A binder for this site on the iron superoxide dismutase of Escherichia coli has to satisfy several kinds of chemistry at once. Aromatic rings lie beside charged side chains, and the neighbouring loops are rich in glycine, serine and asparagine, so covering a ring risks burying a polar group without a partner.

The target sequence: SFELPALPYAKDALAPHISAETIEYHYGKHHQTYVTNLNNLIKGTAFEGKSLEEIIRSSEGGVFNNAAQVWNHTFYWNCLAPNAGGEPTGKVAEAIAASFGSFADFKAQFTDAAIKNFGSGWTWLVKNSDGKLAIVSTSNAGTPLTTDATPLLTVDVWEHAYYIDYRNARPGYLEHFWALVNWEFVAKNLAA

The starting design, a 63-residue minibinder: NEELDKLEIKIIFAFLDKQEAIYQKALASGNGKLTEIVSKVLNKAVEEFGIKLHAEVEALKKQ

This is the structural model for those sequences.
């Protein structure tokens, strides 16, 4: 069975951008619930014993939804770090410039896509199979793992991600998101 | 004030939790078209509820 992975930092480490209270609910309740639901749904099925990514790529319905949300949230926590943010350097900066013109252009486009992603979902920076970077928005539990693209960065735009700190102001949440982006993790994903 | 903020958070999370439970029931039905319809209805309901709830809480703070 799957377990809730350890948070990469203390629950108050992302304050004041994302509060400890948000982490308590988002990680401690919502992420945990997806893990619990997934384990219950796969018990006694052919999915038992498969990796999370295998389940995501071969399942549908409730199994897919819960498996993808487990994966998406784990990825999201690694996309954030205390004492992070700023601008990317090295290969990440080069790839962003090549695909979007500049970091500033990328940041504006990613922010706009996340704000305009209607309802609950995720917005992603991905590397396509041709090597070009792209911004993709998904609804609900959608994930680029069901495609040939490689996820590099994501932002969670489900209301539970930001309502405690920002109420209905998703733009405010996105402004603060940039202070937390773990560019080292993005670089790792790009190099993989 | 602090008490009104705490109440707002309790109310919104109770609503969000219920909306997700409804979505999970739609997924369990195995009907993809129904699930898509439910998702769109729920996403709109969450947006509208959040906007109205916050507006009412802010109005109470000014009384």
């Amino acid at each position: 069975s799957f377990e809730l992975p350890a948070l990469p930092y203390a629950k108050d480490a992302l304050a004041p951008h994302i509060s400890a209270e948000t982490i308590e609910y988002h990680y401690g309740k919502h992420h945990q619930t997806y893990v619990t639901n997934l384990n219950n749904l796969i018990k006694g099925t052919a999915f038992e014993g498969k990796s999370l990514e295998e389940i995501i790529r071969s399942s549908e319905g409730g199994v897919f939804n819960n498996a993808a949300q487990v994966w998406n949230h784990t990825f999201y926590w690694n996309c954030l770090a205390p004492n992070a943010g700023g601008e990317p350097t090295g290969k990440v900066a080069e790839a962003i410039a090549a695909s979007f013109g500049s970091f500033a252009d990328f940041k504006a486009q990613f922010t706009d896509a996340a704000i305009k992603n209607f309802g609950s979902g995720w917005t992603w920076l991905v590397k396509n199979s041709d090597g070009k970077l792209a911004i993709v928005s998904t609804s609900n539990a959608g994930t680029p793992l069901t495609t040939d693209a490689t996820p590099l960065l994501t932002v969670d735009v489900w209301e539970h991600a930001y309502y405690i700190d920002y109420r209905n102001a998703r733009p405010g949440y996105l402004e603060h998101f940039w202070a937390l982006v773990n560019w080292e993790f993005v670089a790792k994903n790009l190099a993989a | 004030n602090e008490e009104l903020d705490k109440l707002e958070i309790k109310i919104i999370f109770a609503f969000l939790d219920k909306q997700e439970a409804i979505y999970q029931k739609a997924l369990a039905s195995g009907n993809g078209k129904l699930t898509e319809i439910v998702s769109k209805v729920l996403n709109k309901a969450v947006e509208e509820f959040g906007i109205k709830l916050h507006a009412e809480v802010e109005a109470l703070k000014k009384q």

All structures and binding effects described here are computed, not measured. Mutations are always in the binder, which meets the site with two helices, and the partners named for its residues belong to the target. Each step is compared with the working design, the best so far.

## Step 1: positions 12, 17, 27 and 43

We change isoleucine 12 to valine, aspartate 17 to leucine, leucine 27 to histidine and asparagine 43 to histidine. The originals contact, respectively, the target's Tyr163, Lys29, the patch around Gly61, and the loop from Phe118 to Ser120. The result is predicted to be a far looser binder than the start. No reliable pose emerges, so contacts cannot tell us why.

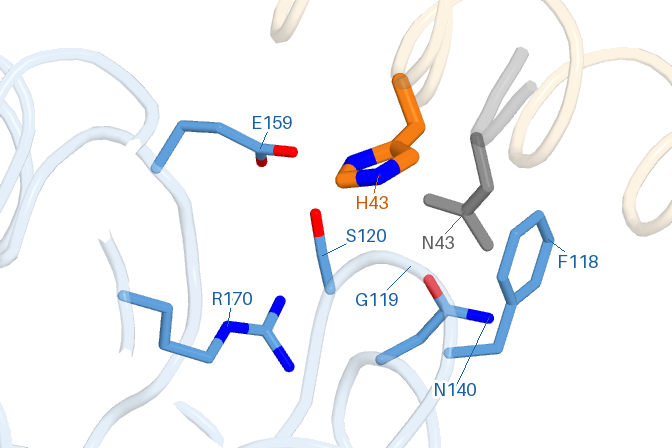
Asparagine 43 to histidine, with the old side chain gray, the new one orange, and target residues, including Phe118 and Ser120, blue. Here and below, any dashes link polar atoms that lie close in one sampled model; a bond that most other predictions lack is treated as absent in the text.

## Step 2: position 13

Phenylalanine 13 to tyrosine adds a hydroxyl to a ring lying against the target's Tyr25, His30, His160 and Ile164. This variant is predicted to engage less strongly than the working design. Tyr13 hydrogen-bonds to the His160 backbone but leaves Tyr25 and His30, suggesting that accommodating the hydroxyl costs more than the bond repays.

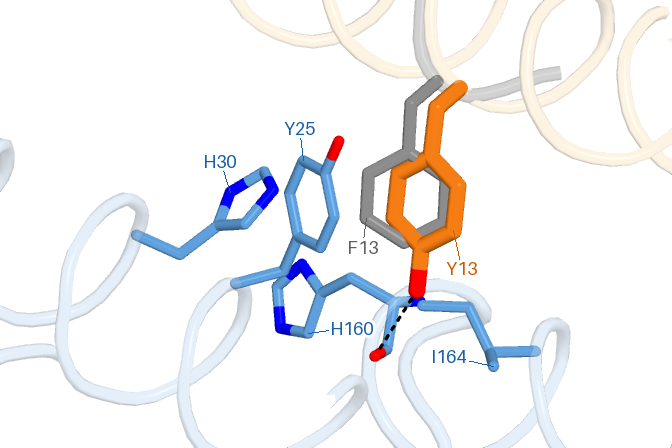
Phenylalanine 13 to tyrosine among the target's Tyr25, His30, His160 and Ile164.

## Step 3: positions 5, 27 and 43

Aspartate 5 to glutamate, leucine 27 to valine and asparagine 43 to glutamate alter the partners of Arg167, the Gly61 patch and the Ser120 loop. With these introduced, binding is expected to weaken greatly. Glu5 loses the salt bridge, Val27 reaches only Gly61, and Glu43 lacks the bond to the Ser120 backbone. Any of these losses could contribute.

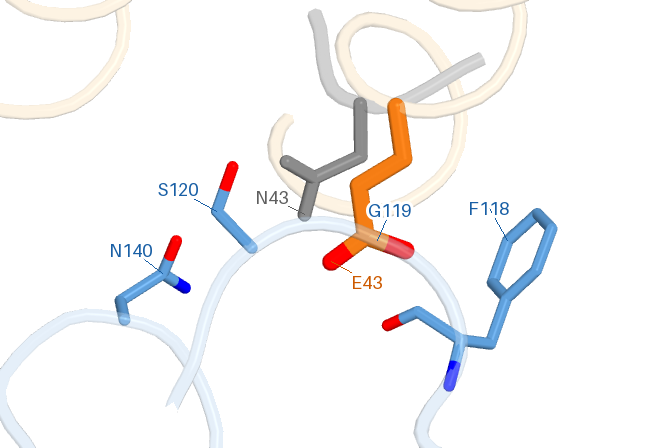
Asparagine 43 to glutamate beside the target's Phe118, Gly119 and Ser120.

## Step 4: positions 13, 17, 20 and 54

Next come phenylalanine 13 to methionine, aspartate 17 to serine, glutamate 20 to aspartate and histidine 54 to serine. The originals meet the target's Tyr25 pocket, Lys29, Tyr34 with Trp158, and Arg167. Predicted binding goes down. Met13 keeps Tyr25 and Ile164, but the Lys29 salt bridge and Trp158 contact disappear, and Ser54 only grazes Arg167. The shortened side chains probably lack reach.

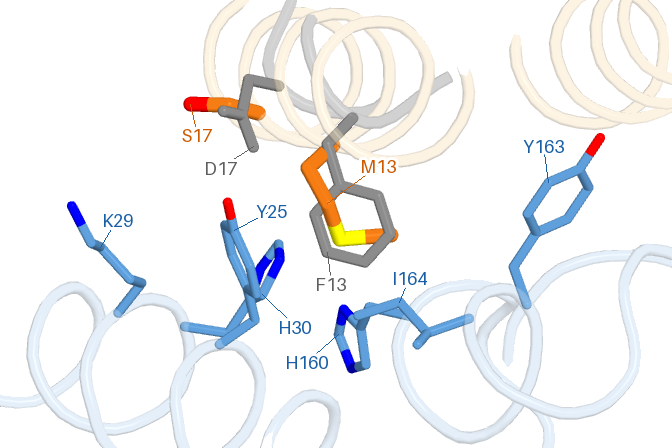
Phenylalanine 13 to methionine and aspartate 17 to serine near the target's Tyr25, Lys29 and Ile164.

## Step 5: positions 9, 23 and 43

Here we have isoleucine 9 to tyrosine, tyrosine 23 to leucine and asparagine 43 to isoleucine. Ile9 rests on Tyr163, Ile164 and Arg167, Tyr23 on Asn140, and Asn43 on the Ser120 loop. The modelled binder is far looser than the working design. Its placement is too uncertain to single out a cause.

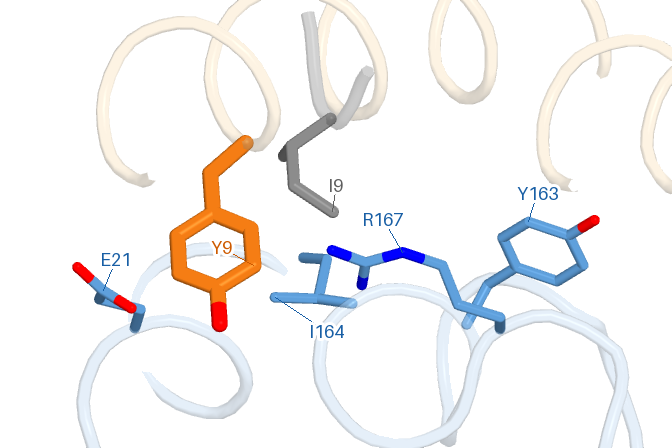
Isoleucine 9 to tyrosine near the target's Tyr163, Ile164 and Arg167.

## Step 6: positions 8, 20 and 43

Glutamate 8 to aspartate, glutamate 20 to leucine and asparagine 43 to histidine replace hydrogen-bond partners of the target's Tyr163, Tyr34 and Ser120. Glu8 also pairs with Arg167. The variant is predicted to engage far less strongly. It finds no dependable pose, perhaps because several polar anchors change together.

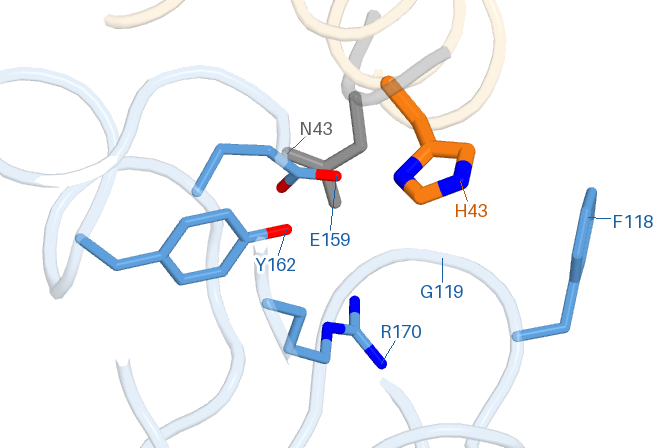
Asparagine 43 to histidine near the target's Phe118 and Glu159, with the old binder laid onto the new pose.

## Step 7: positions 20, 24, 43 and 51

The mutations are glutamate 20 to tryptophan, glutamine 24 to histidine, asparagine 43 to glutamine and isoleucine 51 to histidine. The old residues touch the target's Tyr34 and Trp158, Asn65 and Asn66, the Ser120 loop, and Asn168. If all are introduced, binding is expected to weaken sharply. Added bulk may be responsible, but there is no trustworthy pose to check.

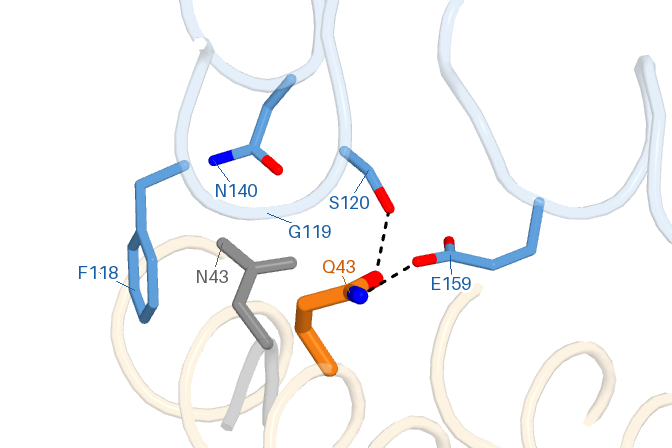
Asparagine 43 to glutamine beside the target's Phe118, Ser120 and Asn140.

## Step 8: positions 19, 47 and 51

We apply glutamine 19 to glutamate, glutamate 47 to alanine and isoleucine 51 to valine. Gln19 has no lasting partner, Glu47 brushes Phe118, and Ile51 rests on Asn168. Computed binding goes down. Val51 retains Asn168, while Glu19 and Ala47 make no stable contact. The binder's Gln24 loses its bonds to Asn65 and Asn66, but the local contacts explain little.

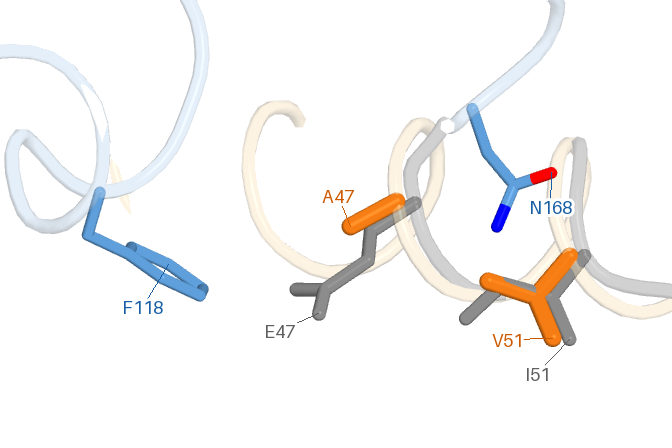
Isoleucine 51 to valine and glutamate 47 to alanine with the target's Asn168 and Phe118.

## Step 9: position 12

The mutation under evaluation is isoleucine 12 to phenylalanine, at a residue lying against the target's Tyr163. The result is a tighter predicted binder and becomes the working design. Phe12 covers both Tyr163 and Glu159, and the binder's Asn43 gains a bond to Asn140. The broad ring probably packs well enough to outweigh contacts lost elsewhere, including those of Glu20 with the target's Tyr34.

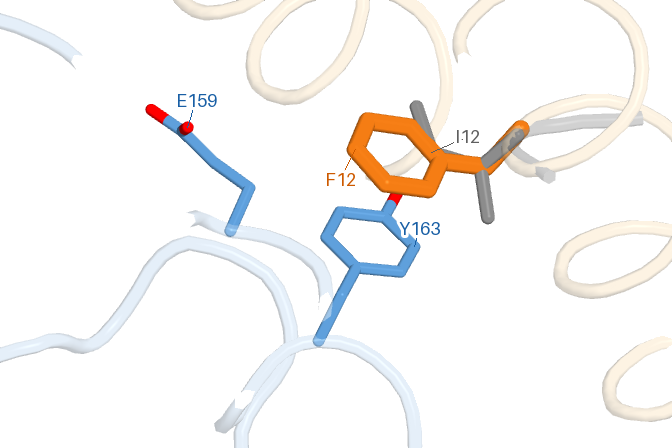
Isoleucine 12 to phenylalanine against the target's Glu159 and Tyr163.

## Step 10: positions 12, 13, 43 and 54

Phenylalanine 12 to tryptophan, phenylalanine 13 to glutamate, asparagine 43 to glutamate and histidine 54 to glycine change the partners of Tyr163, the Tyr25 pocket, Ser120 and Arg167. This variant is modelled as engaging less strongly. Trp12 extends to Arg167 and Asn168, and Glu13 pairs with Lys29 but leaves His160 and Ile164. Glu43 loses the hydrogen bonds and Gly54 the packing, which plausibly outweighs the gains.

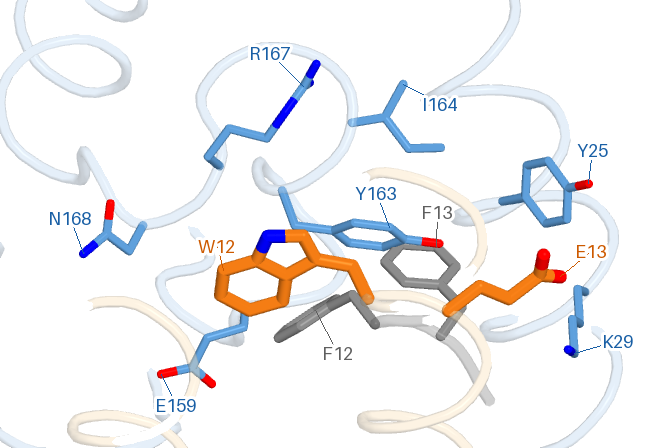
Phenylalanine 13 to glutamate and phenylalanine 12 to tryptophan near the target's Tyr25, Lys29 and Tyr163.

## Step 11: positions 5, 12 and 23

Now take aspartate 5 to glutamate, phenylalanine 12 to histidine and tyrosine 23 to histidine. Asp5 pairs with Arg167, Phe12 covers Glu159 and Tyr163, and Tyr23 skims Asn65 and Asn140. With these mutations, binding is expected to weaken. His12 hydrogen-bonds to Glu159 and keeps Tyr163, His23 stays marginal, and Glu5 again loses the salt bridge. That loss and the smaller ring at 12 are both plausible causes.

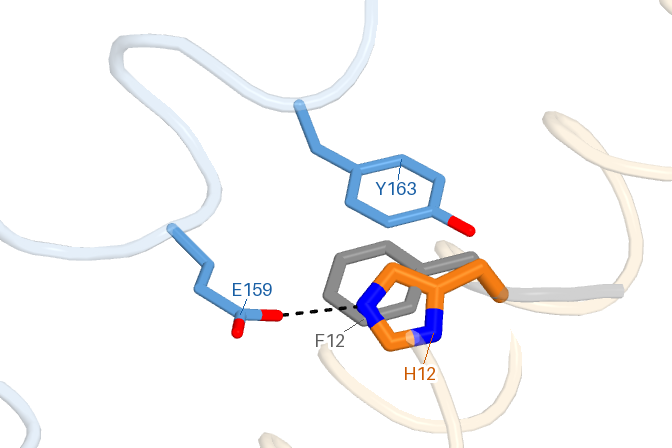
Phenylalanine 12 to histidine beside the target's Glu159 and Tyr163.

## Step 12: positions 12, 13, 46 and 50

Phenylalanine 12 to leucine and phenylalanine 13 to glutamate replace the rings on Tyr163 and Tyr25. Valine 46 to phenylalanine and glycine 50 to serine alter residues touching Glu159 and Tyr163. Predicted binding falls. Phe46 keeps Glu159, but Leu12 misses it, Glu13 again trades packing for Lys29, and Ser50 lacks glycine's backbone bond to Tyr163. The new salt bridge apparently cannot compensate.

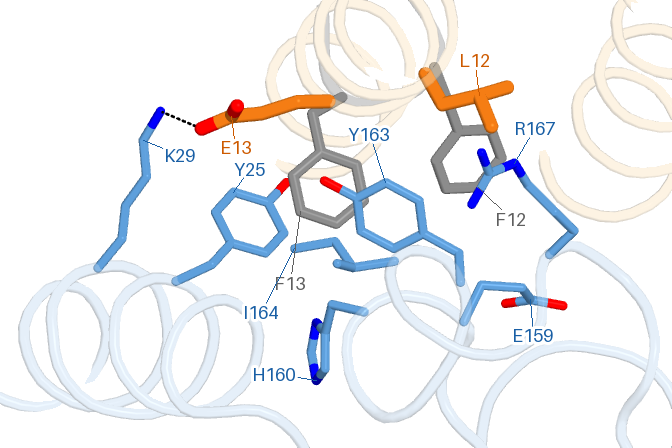
Phenylalanine 13 to glutamate and phenylalanine 12 to leucine near the target's Tyr25, Lys29 and Tyr163.

## Step 13: positions 17, 23 and 43

Aspartate 17 to tryptophan, tyrosine 23 to leucine and asparagine 43 to tyrosine replace the partner of Lys29, a light contact with Asn65, and the residue bonded to Ser120 and Asn140. The computed result is a far looser binder. Trp17 lies on Lys29, His30 and Thr33, Leu23 on Trp158, and Tyr43 bonds to Arg170. However, the salt bridges from binder positions 5 and 17 vanish along with the Ser120 bond, suggesting that bulk substitutes poorly for polar pairing.

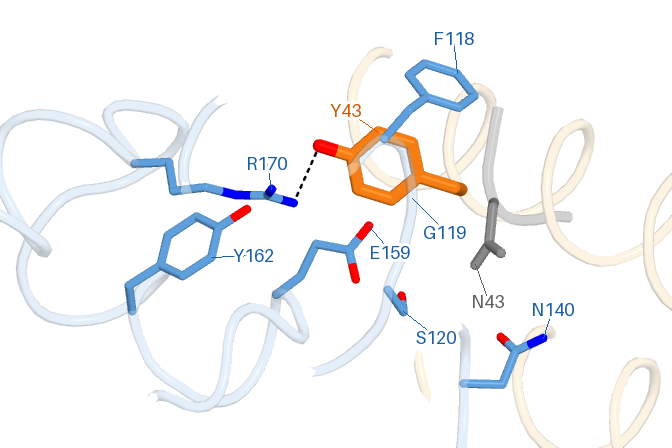
Asparagine 43 to tyrosine among the target's Phe118, Ser120, Glu159 and Arg170.

## Step 14: position 43

Asparagine 43 to aspartate puts a charge on the residue that touches Gly119 and bonds to Ser120 and Asn140. The variant is predicted to engage about as strongly as the working design and is not kept. Asp43 bonds to both the backbone and side chain of Ser120, though not to Asn140. Its near-identical shape probably preserves the fit.

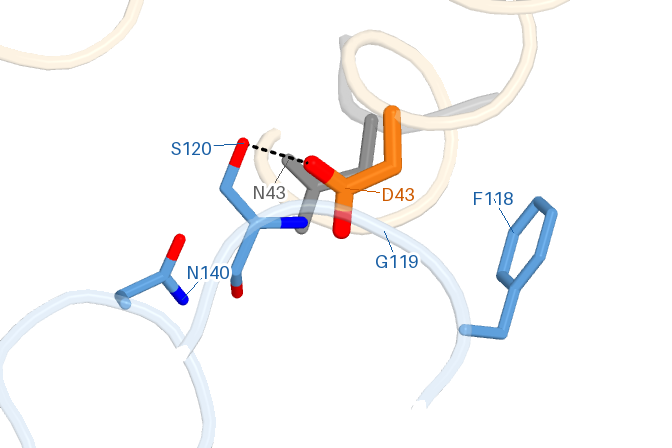
Asparagine 43 to aspartate beside the target's Gly119, Ser120 and Asn140.

## Step 15: positions 19, 35, 43 and 47

We combine glutamine 19 to arginine, threonine 35 to valine, asparagine 43 to aspartate and glutamate 47 to histidine. Gln19 and Thr35 lack stable partners, Asn43 holds Ser120 and Asn140, and Glu47 brushes Phe118. Binding is expected to improve slightly, and all four are carried forward. Arg19 lies against Trp158 and His47 against Phe118, while Asp43 holds the Ser120 backbone and Val35 stays clear. The new packing on aromatic rings may explain the gain, though neither contact is tested alone.

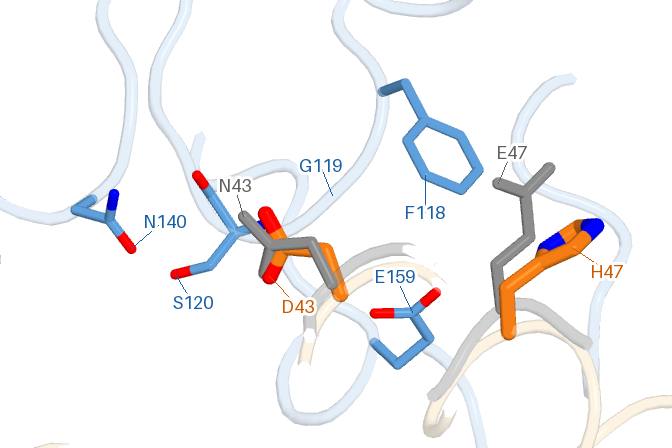
Asparagine 43 to aspartate and glutamate 47 to histidine near the target's Phe118 and Ser120.

## Step 16: positions 29, 43, 47 and 51

Serine 29 to threonine, at a residue without a partner, accompanies aspartate 43 to asparagine, histidine 47 to glutamate and isoleucine 51 to valine, at residues touching Ser120, Phe118 and Asn168. If these are applied, predicted binding goes down. Asn43 and Val51 keep their partners, but Glu47 only grazes Phe118, and the binder's Gln24 releases Asn65 and Asn66. Either loss could matter.

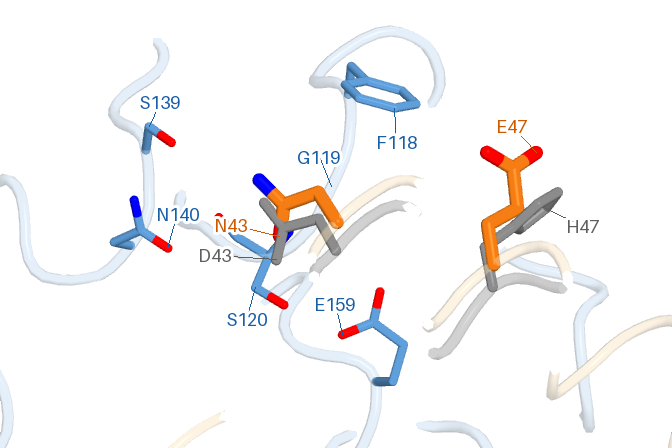
Aspartate 43 to asparagine and histidine 47 to glutamate near the target's Phe118 and Ser120.

## Step 17: positions 2, 13 and 41

Under evaluation are glutamate 2 to lysine, phenylalanine 13 to methionine and valine 41 to alanine. Only Phe13 has steady partners: Tyr25, His30, His160, Tyr163 and Ile164. The binder is predicted to be slightly tighter, and all three mutations are kept. Met13 retains Tyr25, Tyr163 and Ile164, Lys2 and Ala41 stay clear, and the binder's Leu16 regains Glu159. Flexible methionine seems tolerated, but the contacts do not clearly explain the gain.

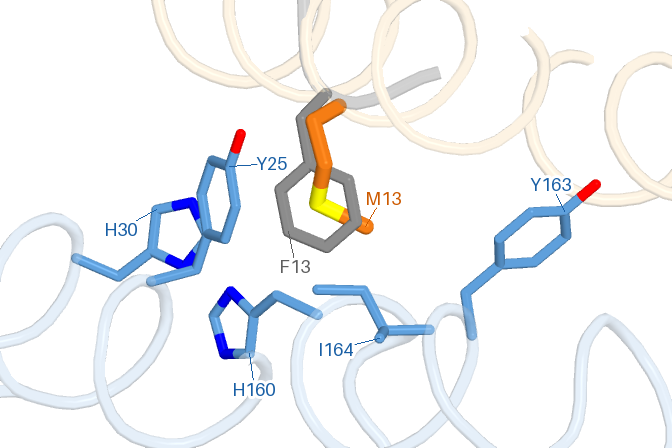
Phenylalanine 13 to methionine among the target's Tyr25, Tyr163 and Ile164.

## What the target asks for

The best design overall comes from step 17 and is predicted to bind far better than the start, with a confidently modelled interface.

Its sequence: NKELDKLEIKIFMAFLDKREAIYQKALASGNGKLVEIVSKALDKAVHEFGIKLHAEVEALKKQ

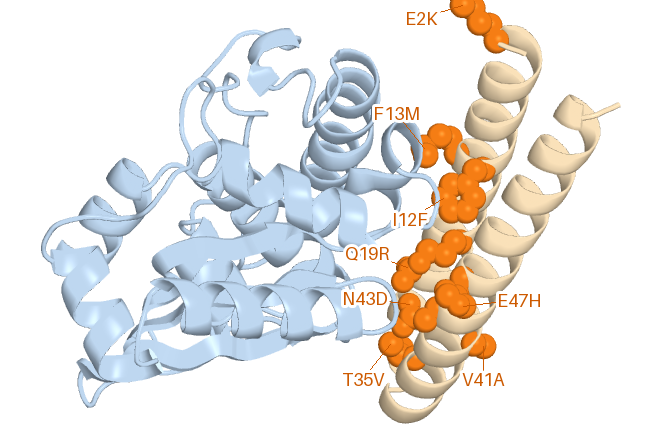
The final complex, with the target pale blue, the binder pale orange, and side chains that differ from the start as orange spheres.

The predictions favor a nonpolar centre on the binder's first helix. Phenylalanine at 12, over the target's Glu159 and Tyr163, is the only improvement isolated by a single mutation. Position 13 suits phenylalanine or methionine against Tyr25 and Ile164, flanked by the binder's Ile9 and Leu16. Tyrosine at 13 fares worse, as do both combinations containing glutamate there.

Around this centre, the favored designs keep their polar pairs: Asp5 and Glu8 with the target's Arg167, Asp17 with its Lys29, Gln24 with its Asn65 and Asn66, and the Gly50 backbone with its Tyr163. They also retain the binder's Glu20, Leu27, Ile51 and His54. Arginine at 19 and histidine at 47 may add a little by covering the target's Trp158 and Phe118.

At binder position 43, the predictions favor asparagine or aspartate, short side chains that hydrogen-bond to Ser120. Every variant with anything else there loses ground, although each carries other mutations too. On this evidence, avoid bulk at that loop, and be wary of trading an established polar pair for more contact surface.